Side-chain swaps in a minibinder against a Paracoccus cyclic nucleotide-binding domain

The target is a cyclic nucleotide-binding domain-containing protein from Paracoccus, possibly just one domain of it: MSHRLTELHRRIAGQSRLFAGLPAGMTDRLLDSAQVLRLARGQALFHQGDPATAIHIMAEGWVKLYRIAPNGAEAVVGVMTRGQSFGEPIALRRADYPVSAEASTASEVVALPAQAFAEPAASRFPEAASSILWRPSCTCKALASRSSS

The starting binder is a helical protein of 66 residues: SSLLERLLRYLEENYPAIALFAIRMLIDEGIKDPKEAIRKIIEFLQENIPEEAKKIIEFYEKIKAQ

Co-folded model of the target and the binder:
């Protein structure tokens, strides 16, 4: 059942490196908009090409990130577990997930809507209009190499 | 790599959500000049997270002096 975070979910997610440096009040507001998704082993969280609308933080279990090669083989890109986050840059708007995510074990995942980053910034953090694909490190390159991005 | 690129990489590595907010701001405001981008990022940090802004500005001043 996907719904409200328990206190344990909030504690685990709130300690994620994603929120490093944020005041507790900002972190809490972001987490107020989140929900927990429970996945059985083998259940997909999202598929490569799906519109990216959420940033995810592992609360329990293991999720693998992979992409399908042209020959149909899986290429595992990473494996995520408790406290790790993923999908940050691509969830801002109009980006598609570049990989698929599937639970390797029974898992609990905090889903933070990308819109939550716009809400705290309605007066201070303007909503981004362009897509930012991938991890934060990829965003740095894209911005530096393009005058408009 | 430029000062802007180094600042953003530092933010992404150490303050991922803050980096997301900052990048979103630069894109939405159409800021293309690297010096203007740095100024806006520093203003944003000082307004919203003044405690952590001190550490980030220290890093920036250090790399600027190199």

The site combines a target loop, Arg17 to Pro23, with a largely nonpolar surface that includes Met26, Leu92, Phe117 and Ala118. The binder lays its second helix along this surface, while its residues 13 to 18 meet the loop. All structures and binding effects described here are computed, and none has been measured. Each design is compared with the parent, the best design up to that point.

The first design combines Met25Gln, Asp28Glu, Lys32Thr and Asn48Arg, and scores below the parent. Binder positions 25 and 28 had no stable contacts, and the faint ones from Lys32 to target Ser147 and from Asn48 to target Pro23 disappear as the binder shifts. The new Glu28 lies near target Glu119, so repulsion between like charges may contribute.

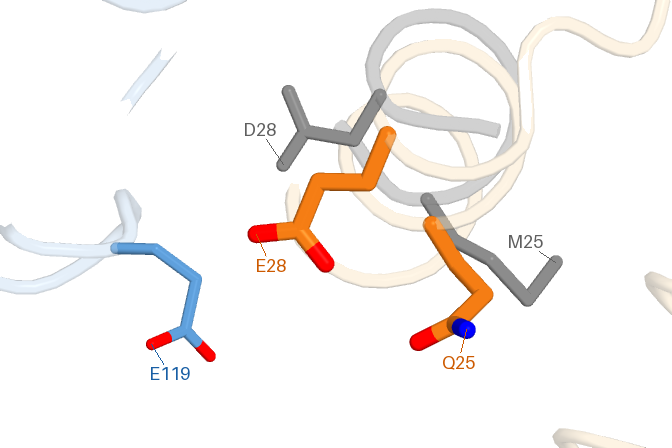
Asp28Glu and Met25Gln near target Glu119, with the old binder superposed on the new pose; old side chains are gray, new ones orange and target residues blue. Here and below, any dashes link polar atoms that lie close in one sampled model; the text counts only contacts that most of the models share.

Glu5Asp, in the first helix, is predicted to be harmless. Glu5 rested against target Ala144, whereas the shorter aspartate has no lasting partner and the binder moves. That contact seems dispensable, but the swap brings no gain and the parent stays.

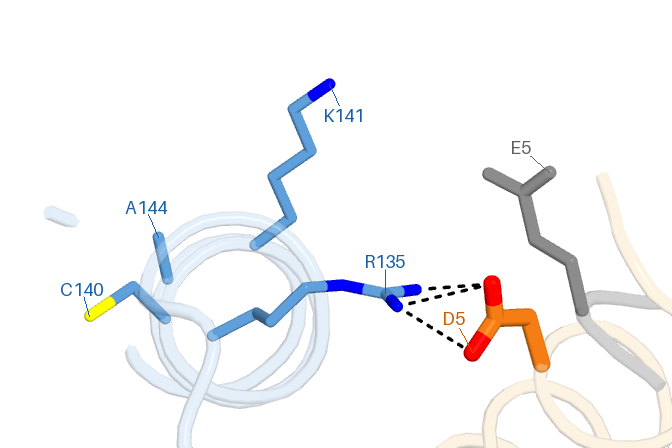
Glu5Asp with target Arg135, Cys140, Lys141 and Ala144.

Tyr15Met with Leu20Arg is predicted to weaken binding greatly, and the binder can no longer be placed reliably. In the parent, Tyr15 covers target Ala20 and Gly21 from a binder loop, and Leu20 lies against target Glu88, Leu92 and Phe117. Despite the nearby glutamate, a charged arginine is probably a poor match for such an oily spot, although the loss of the tyrosine ring could also matter.

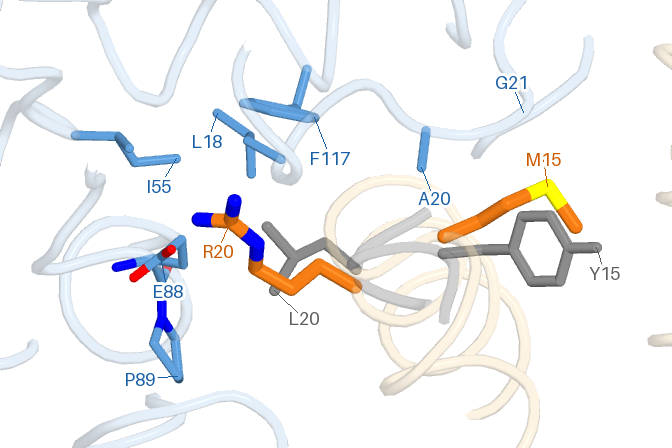
Leu20Arg and Tyr15Met on the parent's pose, near target Ala20, Gly21, Glu88 and Phe117.

A design carrying Ile18Val and Ile49Asn scores below the parent and has no dependable bound structure. Both isoleucines touched the target loop, Ile18 at Gly21 and Leu22, and Ile49 at Pro23. Valine is shorter and asparagine is polar, so either could thin the nonpolar cover over that loop.

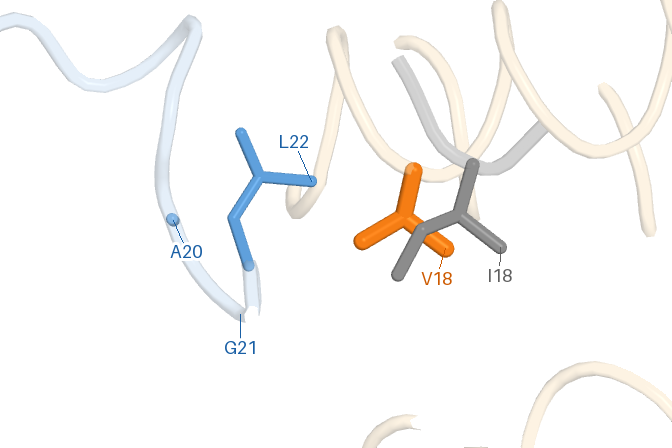
Ile18Val beside target Ala20, Gly21 and Leu22.

Together, Arg9Gly, Phe21Gly, Glu29Asp and Glu47Asp are predicted to be very harmful, leaving the binding position uncertain. Of the replaced residues, only Phe21 had lasting contacts, with target Met26, Leu30 and Phe117. Removing its side chain is the likeliest cause, though glycines may also destabilize the first two helices.

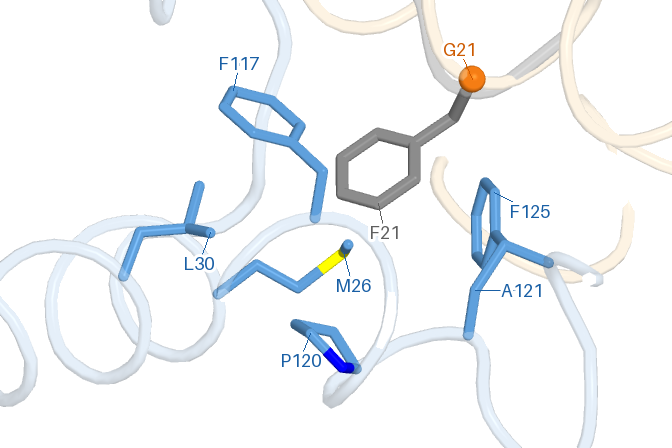
Phe21Gly on the parent's pose, among target Met26, Leu30, Phe117 and Phe125.

Ala17Asp alone scores far below the parent, and no convincing complex emerges. Near the start of the second helix, Ala17 makes a backbone-to-backbone hydrogen bond with target Leu18 and nestles among target Leu18, Phe19, Leu22 and Phe117. This pocket appears to suit a methyl group, whereas aspartate would bring extra bulk and a charge that is costly to remove from water.

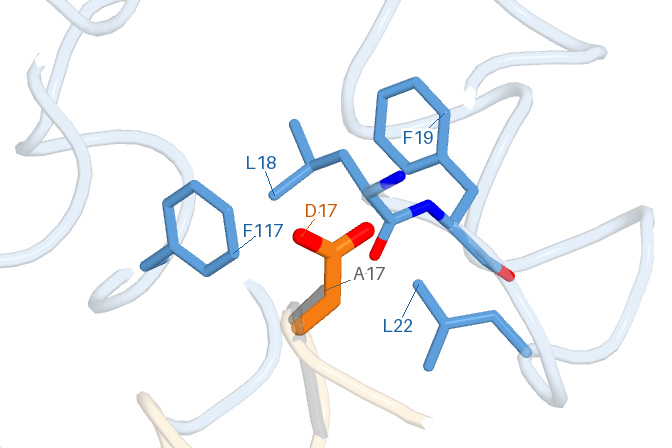
Ala17Asp on the parent's pose, surrounded by target Leu18, Phe19, Leu22 and Phe117.

Pairing Tyr15Trp with Pro16Ile is predicted to weaken binding sharply, again without a trustworthy pose. Binder Pro16 sat against target Arg17 and Leu18, next to the contact of Tyr15 with target Ala20 and Gly21. Proline suits the start of a helix, and replacing it while enlarging its neighbor may disturb the turn that presents Ala17.

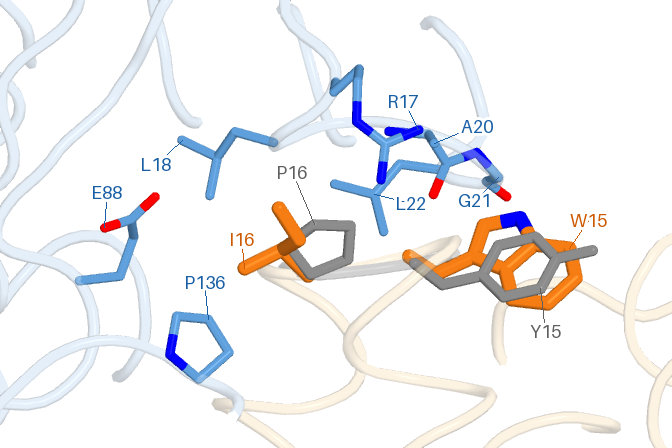
Pro16Ile and Tyr15Trp on the parent's pose, along target Arg17, Leu18, Ala20 and Gly21.

Glu12Asp with Ala17Gly also scores far below the parent, with the binder's placement unresolved. Glu12 had no persistent contact, which points suspicion at binder position 17. Glycine could in principle keep the backbone hydrogen bond, but it would leave the pocket empty and make the helix more flexible.

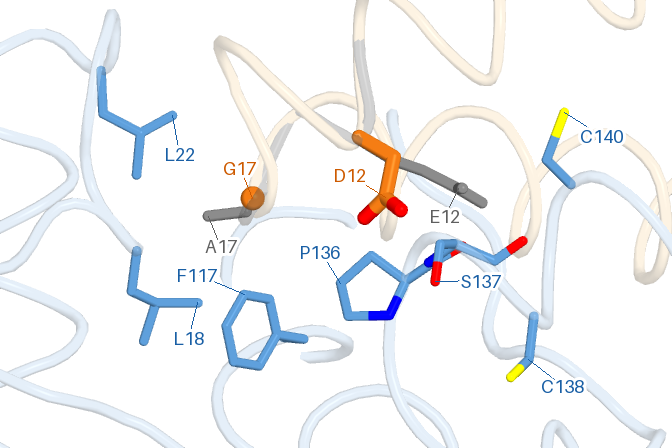
Glu12Asp and Ala17Gly on the parent's pose, with target Leu18, Leu22, Phe117 and Pro136 to Cys138.

Arg24Phe and Ile27Glu, both in the second helix, are together predicted to strengthen binding greatly. Arg24 touched only target Ala118, while the phenylalanine spreads across target Arg94, Ala114, Phe117 and Ala118. Ile27 had no regular partner, but the glutamate lies against target Arg94 and forms a salt bridge with it. As the binder settles differently, its Glu12 reaches target Leu92 and its Leu20 leaves target Glu88. A ring on a nonpolar patch and an acid facing an arginine are both plausible gains, and their shares cannot be separated. This design becomes the parent.

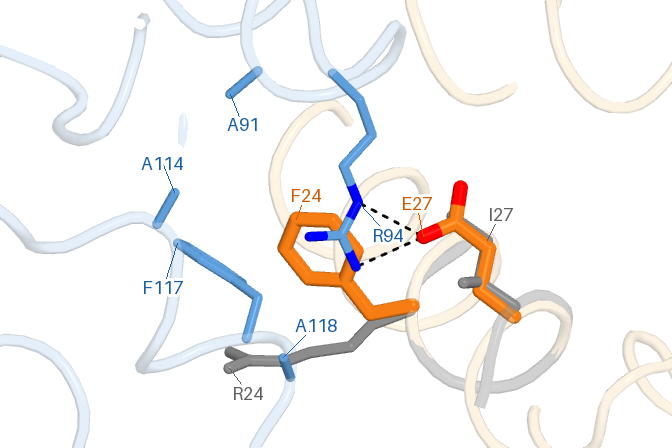
Arg24Phe and Ile27Glu with target Arg94, Ala114, Phe117 and Ala118, the old binder superposed on the new pose.

Ile18Thr with Ile23Thr is predicted to be harmful. Binder Ile18 lay on target Gly21 and Leu22, and Ile23 on target Leu92, but the threonines only graze the two leucines. Threonine keeps isoleucine's branching while being smaller and more polar, so lost hydrophobic contact is a reasonable explanation.

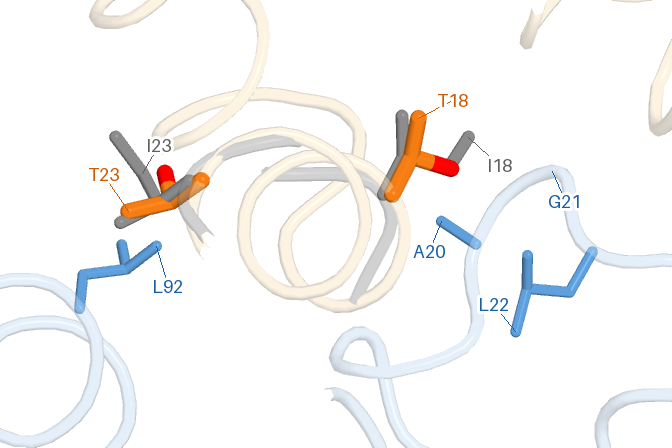
Ile18Thr and Ile23Thr facing target Gly21, Leu22 and Leu92.

The combination of Ala17Met and Glu27Trp scores far below the parent and yields no reliable complex. Tryptophan cannot supply the salt bridge to target Arg94, and methionine, though nonpolar, may overfill the alanine's pocket. With the aspartate and glycine results, this suggests that binder position 17 is restricted in size as well as polarity.

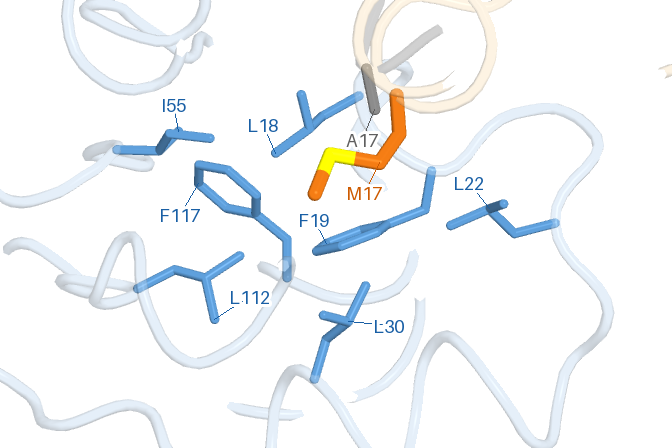
Ala17Met among target Leu18, Phe19, Leu22 and Phe117.

Glu47Tyr, in the third helix, scores about level with the parent and is not kept. The pose moves, but neither side chain holds a contact with the target, so the added ring apparently has little to offer here.

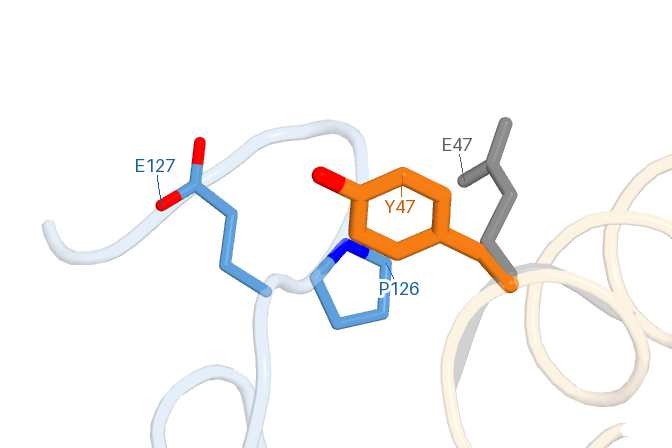
Glu47Tyr with target Pro126 and Glu127, the old binder superposed on the new pose.

Leu20Trp with Phe44Tyr is predicted to weaken binding substantially. Binder Leu20 fitted against target Ile55, Ala91, Leu92 and Phe117; tryptophan trades Ala91 for target Leu18 and Glu88, and the binder is displaced. Tyr44 loses the contact that Phe44 made with target Phe125. Elsewhere, binder Phe24 leaves target Arg94 for Leu92, and binder Glu12 loses Leu92. The large ring may wedge the helix out of its seat, although the swap at position 44 could share the blame.

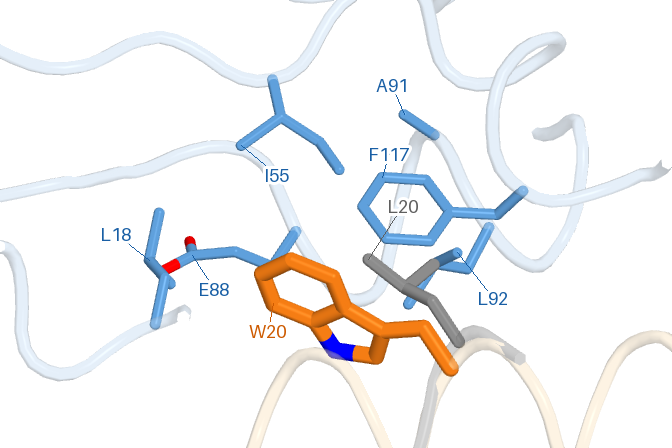
Leu20Trp with target Leu18, Ile55, Glu88, Ala91, Leu92 and Phe117.

Glu13Tyr with Tyr15Trp scores far below the parent. The backbone hydrogen bond between binder position 13 and target Arg17 survives, and as the pose changes the ring at position 15 moves from target Gly21 to Ala20. These modest differences do not explain so large a drop. Tryptophan at 15 has now appeared in two poor designs, though never alone.

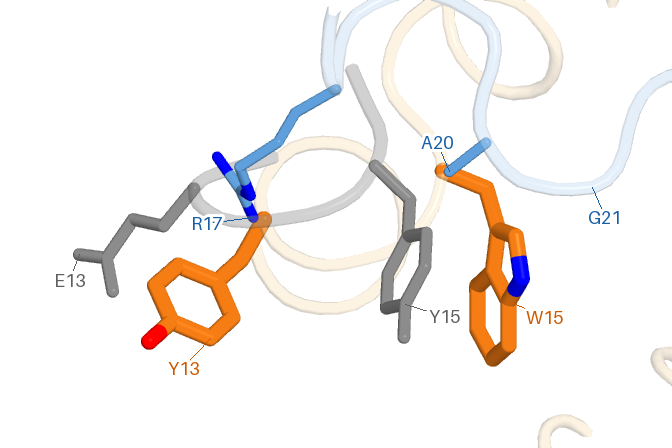
Tyr15Trp and Glu13Tyr beside target Arg17, Ala20 and Gly21.

Ile18Phe and Glu27Trp are jointly predicted to be very harmful, and the model finds no credible pose. The salt bridge to target Arg94 is again removed, while a rigid ring replaces the isoleucine that fitted over target Gly21 and Leu22. Either could be responsible, but smaller, more polar and now larger residues at binder position 18 have all accompanied losses.

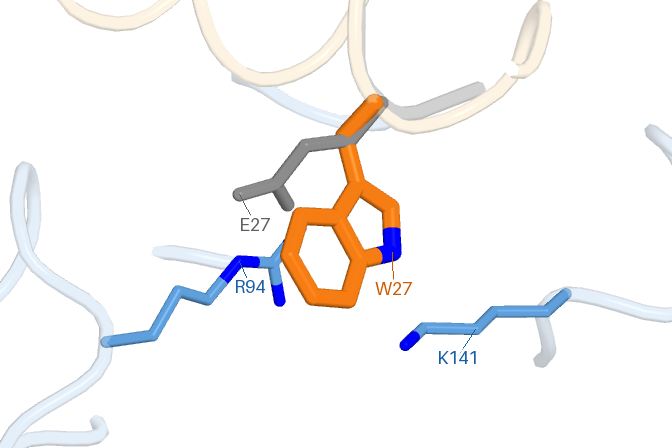
Glu27Trp on the parent's pose, with target Arg94 and Lys141.

A design with Leu8Phe, Phe21Ile, Ile23Met and Lys40Arg scores above the parent. Binder positions 8 and 40 stay out of regular contact. Ile21 keeps target Leu22 and Phe117 but gives up the phenylalanine's reach to Leu30 and Phe125, and Met23 rests on target Leu92 as Ile23 did. The binder shifts, with its Asn48 moving from target Phe125 to Met26. The contacts offer no clear reason for the gain, but they suggest that position 21 can manage with a nonpolar side chain smaller than a ring. All four swaps pass into the new parent.

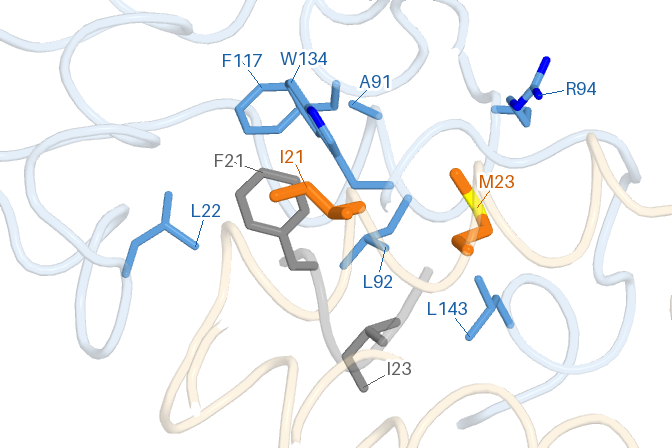
Phe21Ile and Ile23Met with target Leu22, Ala91, Leu92 and Phe117.

Glu5Asp, Tyr15Asn, Leu26Tyr and Asp28Tyr together are predicted to weaken binding. Binder positions 5 and 26 have no settled contacts before or after. Asn15 replaces the tyrosine's cover of target Ala20 and Gly21 with a hydrogen bond to the Ala20 backbone, and Tyr28 exchanges a salt bridge with target Arg135 for contact with target Ile132. In the altered pose, binder Phe24 gains target Trp134 and binder Phe44 gains target Ala121. The new contacts may simply be worth less than the ring packing and charge pair they replace.

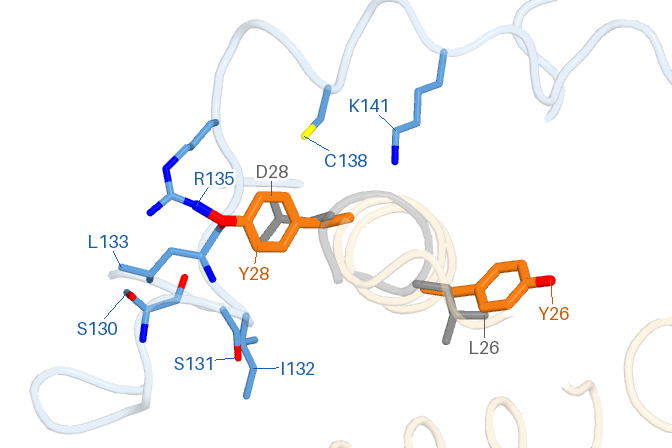
Asp28Tyr and Leu26Tyr with target Ile132, Arg135 and their neighbors, the old binder superposed on the new pose.

Glu52Thr, in the fourth helix, is predicted to be helpful. Glu52 merely lay against target Gly21, whereas threonine keeps that contact and adds a hydrogen bond to the glycine's backbone. Glycine leaves its backbone accessible, which probably suits a short side chain bearing a hydroxyl. The binder also adjusts so that its Ile49 takes over from Asn48 against target Met26. The swap is kept.

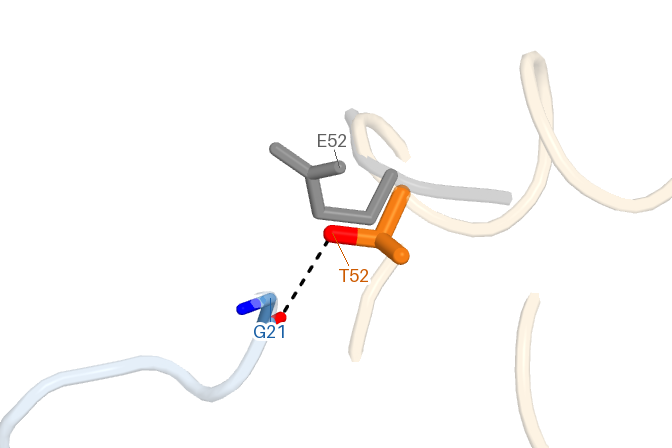
Glu52Thr beside target Gly21.

That design is the best overall. It carries Leu8Phe, Phe21Ile, Ile23Met, Arg24Phe, Ile27Glu, Lys40Arg and Glu52Thr, scores far above the starting binder, and has a confidently predicted interface.

Its sequence is: SSLLERLFRYLEENYPAIALIAMFMLEDEGIKDPKEAIRRIIEFLQENIPETAKKIIEFYEKIKAQ

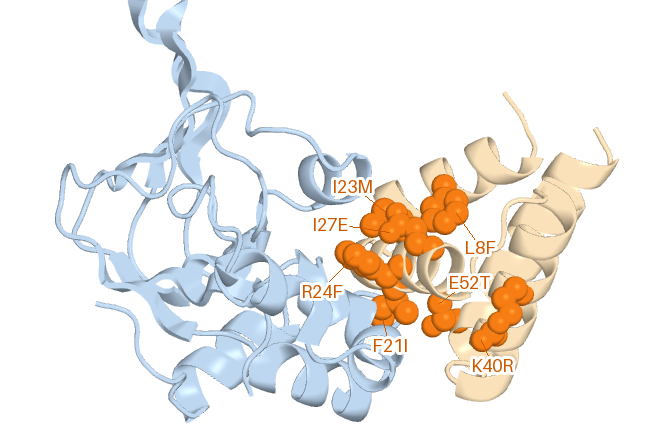
The final complex, with the target pale blue, the binder pale orange and side chains that differ from the start as orange spheres.

The predictions favor a binder that fits the target's Arg17 to Pro23 loop closely. Binder Ala17 fills a small nonpolar pocket and bonds to the backbone of target Leu18, while the backbone of binder Glu13 bonds to target Arg17. Around them, the favored binder residues are Tyr15, Pro16, Ile18 and Ile49 for nonpolar cover, and Thr52 for a hydrogen bond to target Gly21. Along the second helix, the models prefer medium-sized hydrophobic side chains at 20, 21 and 23 and a phenylalanine at 24, covering target Leu92, Phe117 and their neighbors. Acids suit the rim, where binder Glu27 pairs with target Arg94 and, in the final model, binder Glu12 with target Arg93.

The predictions disfavor a charge at binder position 17 most directly. On the evidence of combined swaps, they also argue against a smaller or larger residue there, arginine or tryptophan at 20, glycine at 21, threonine at 23, tryptophan at 15 or 27, and departures from isoleucine at 18.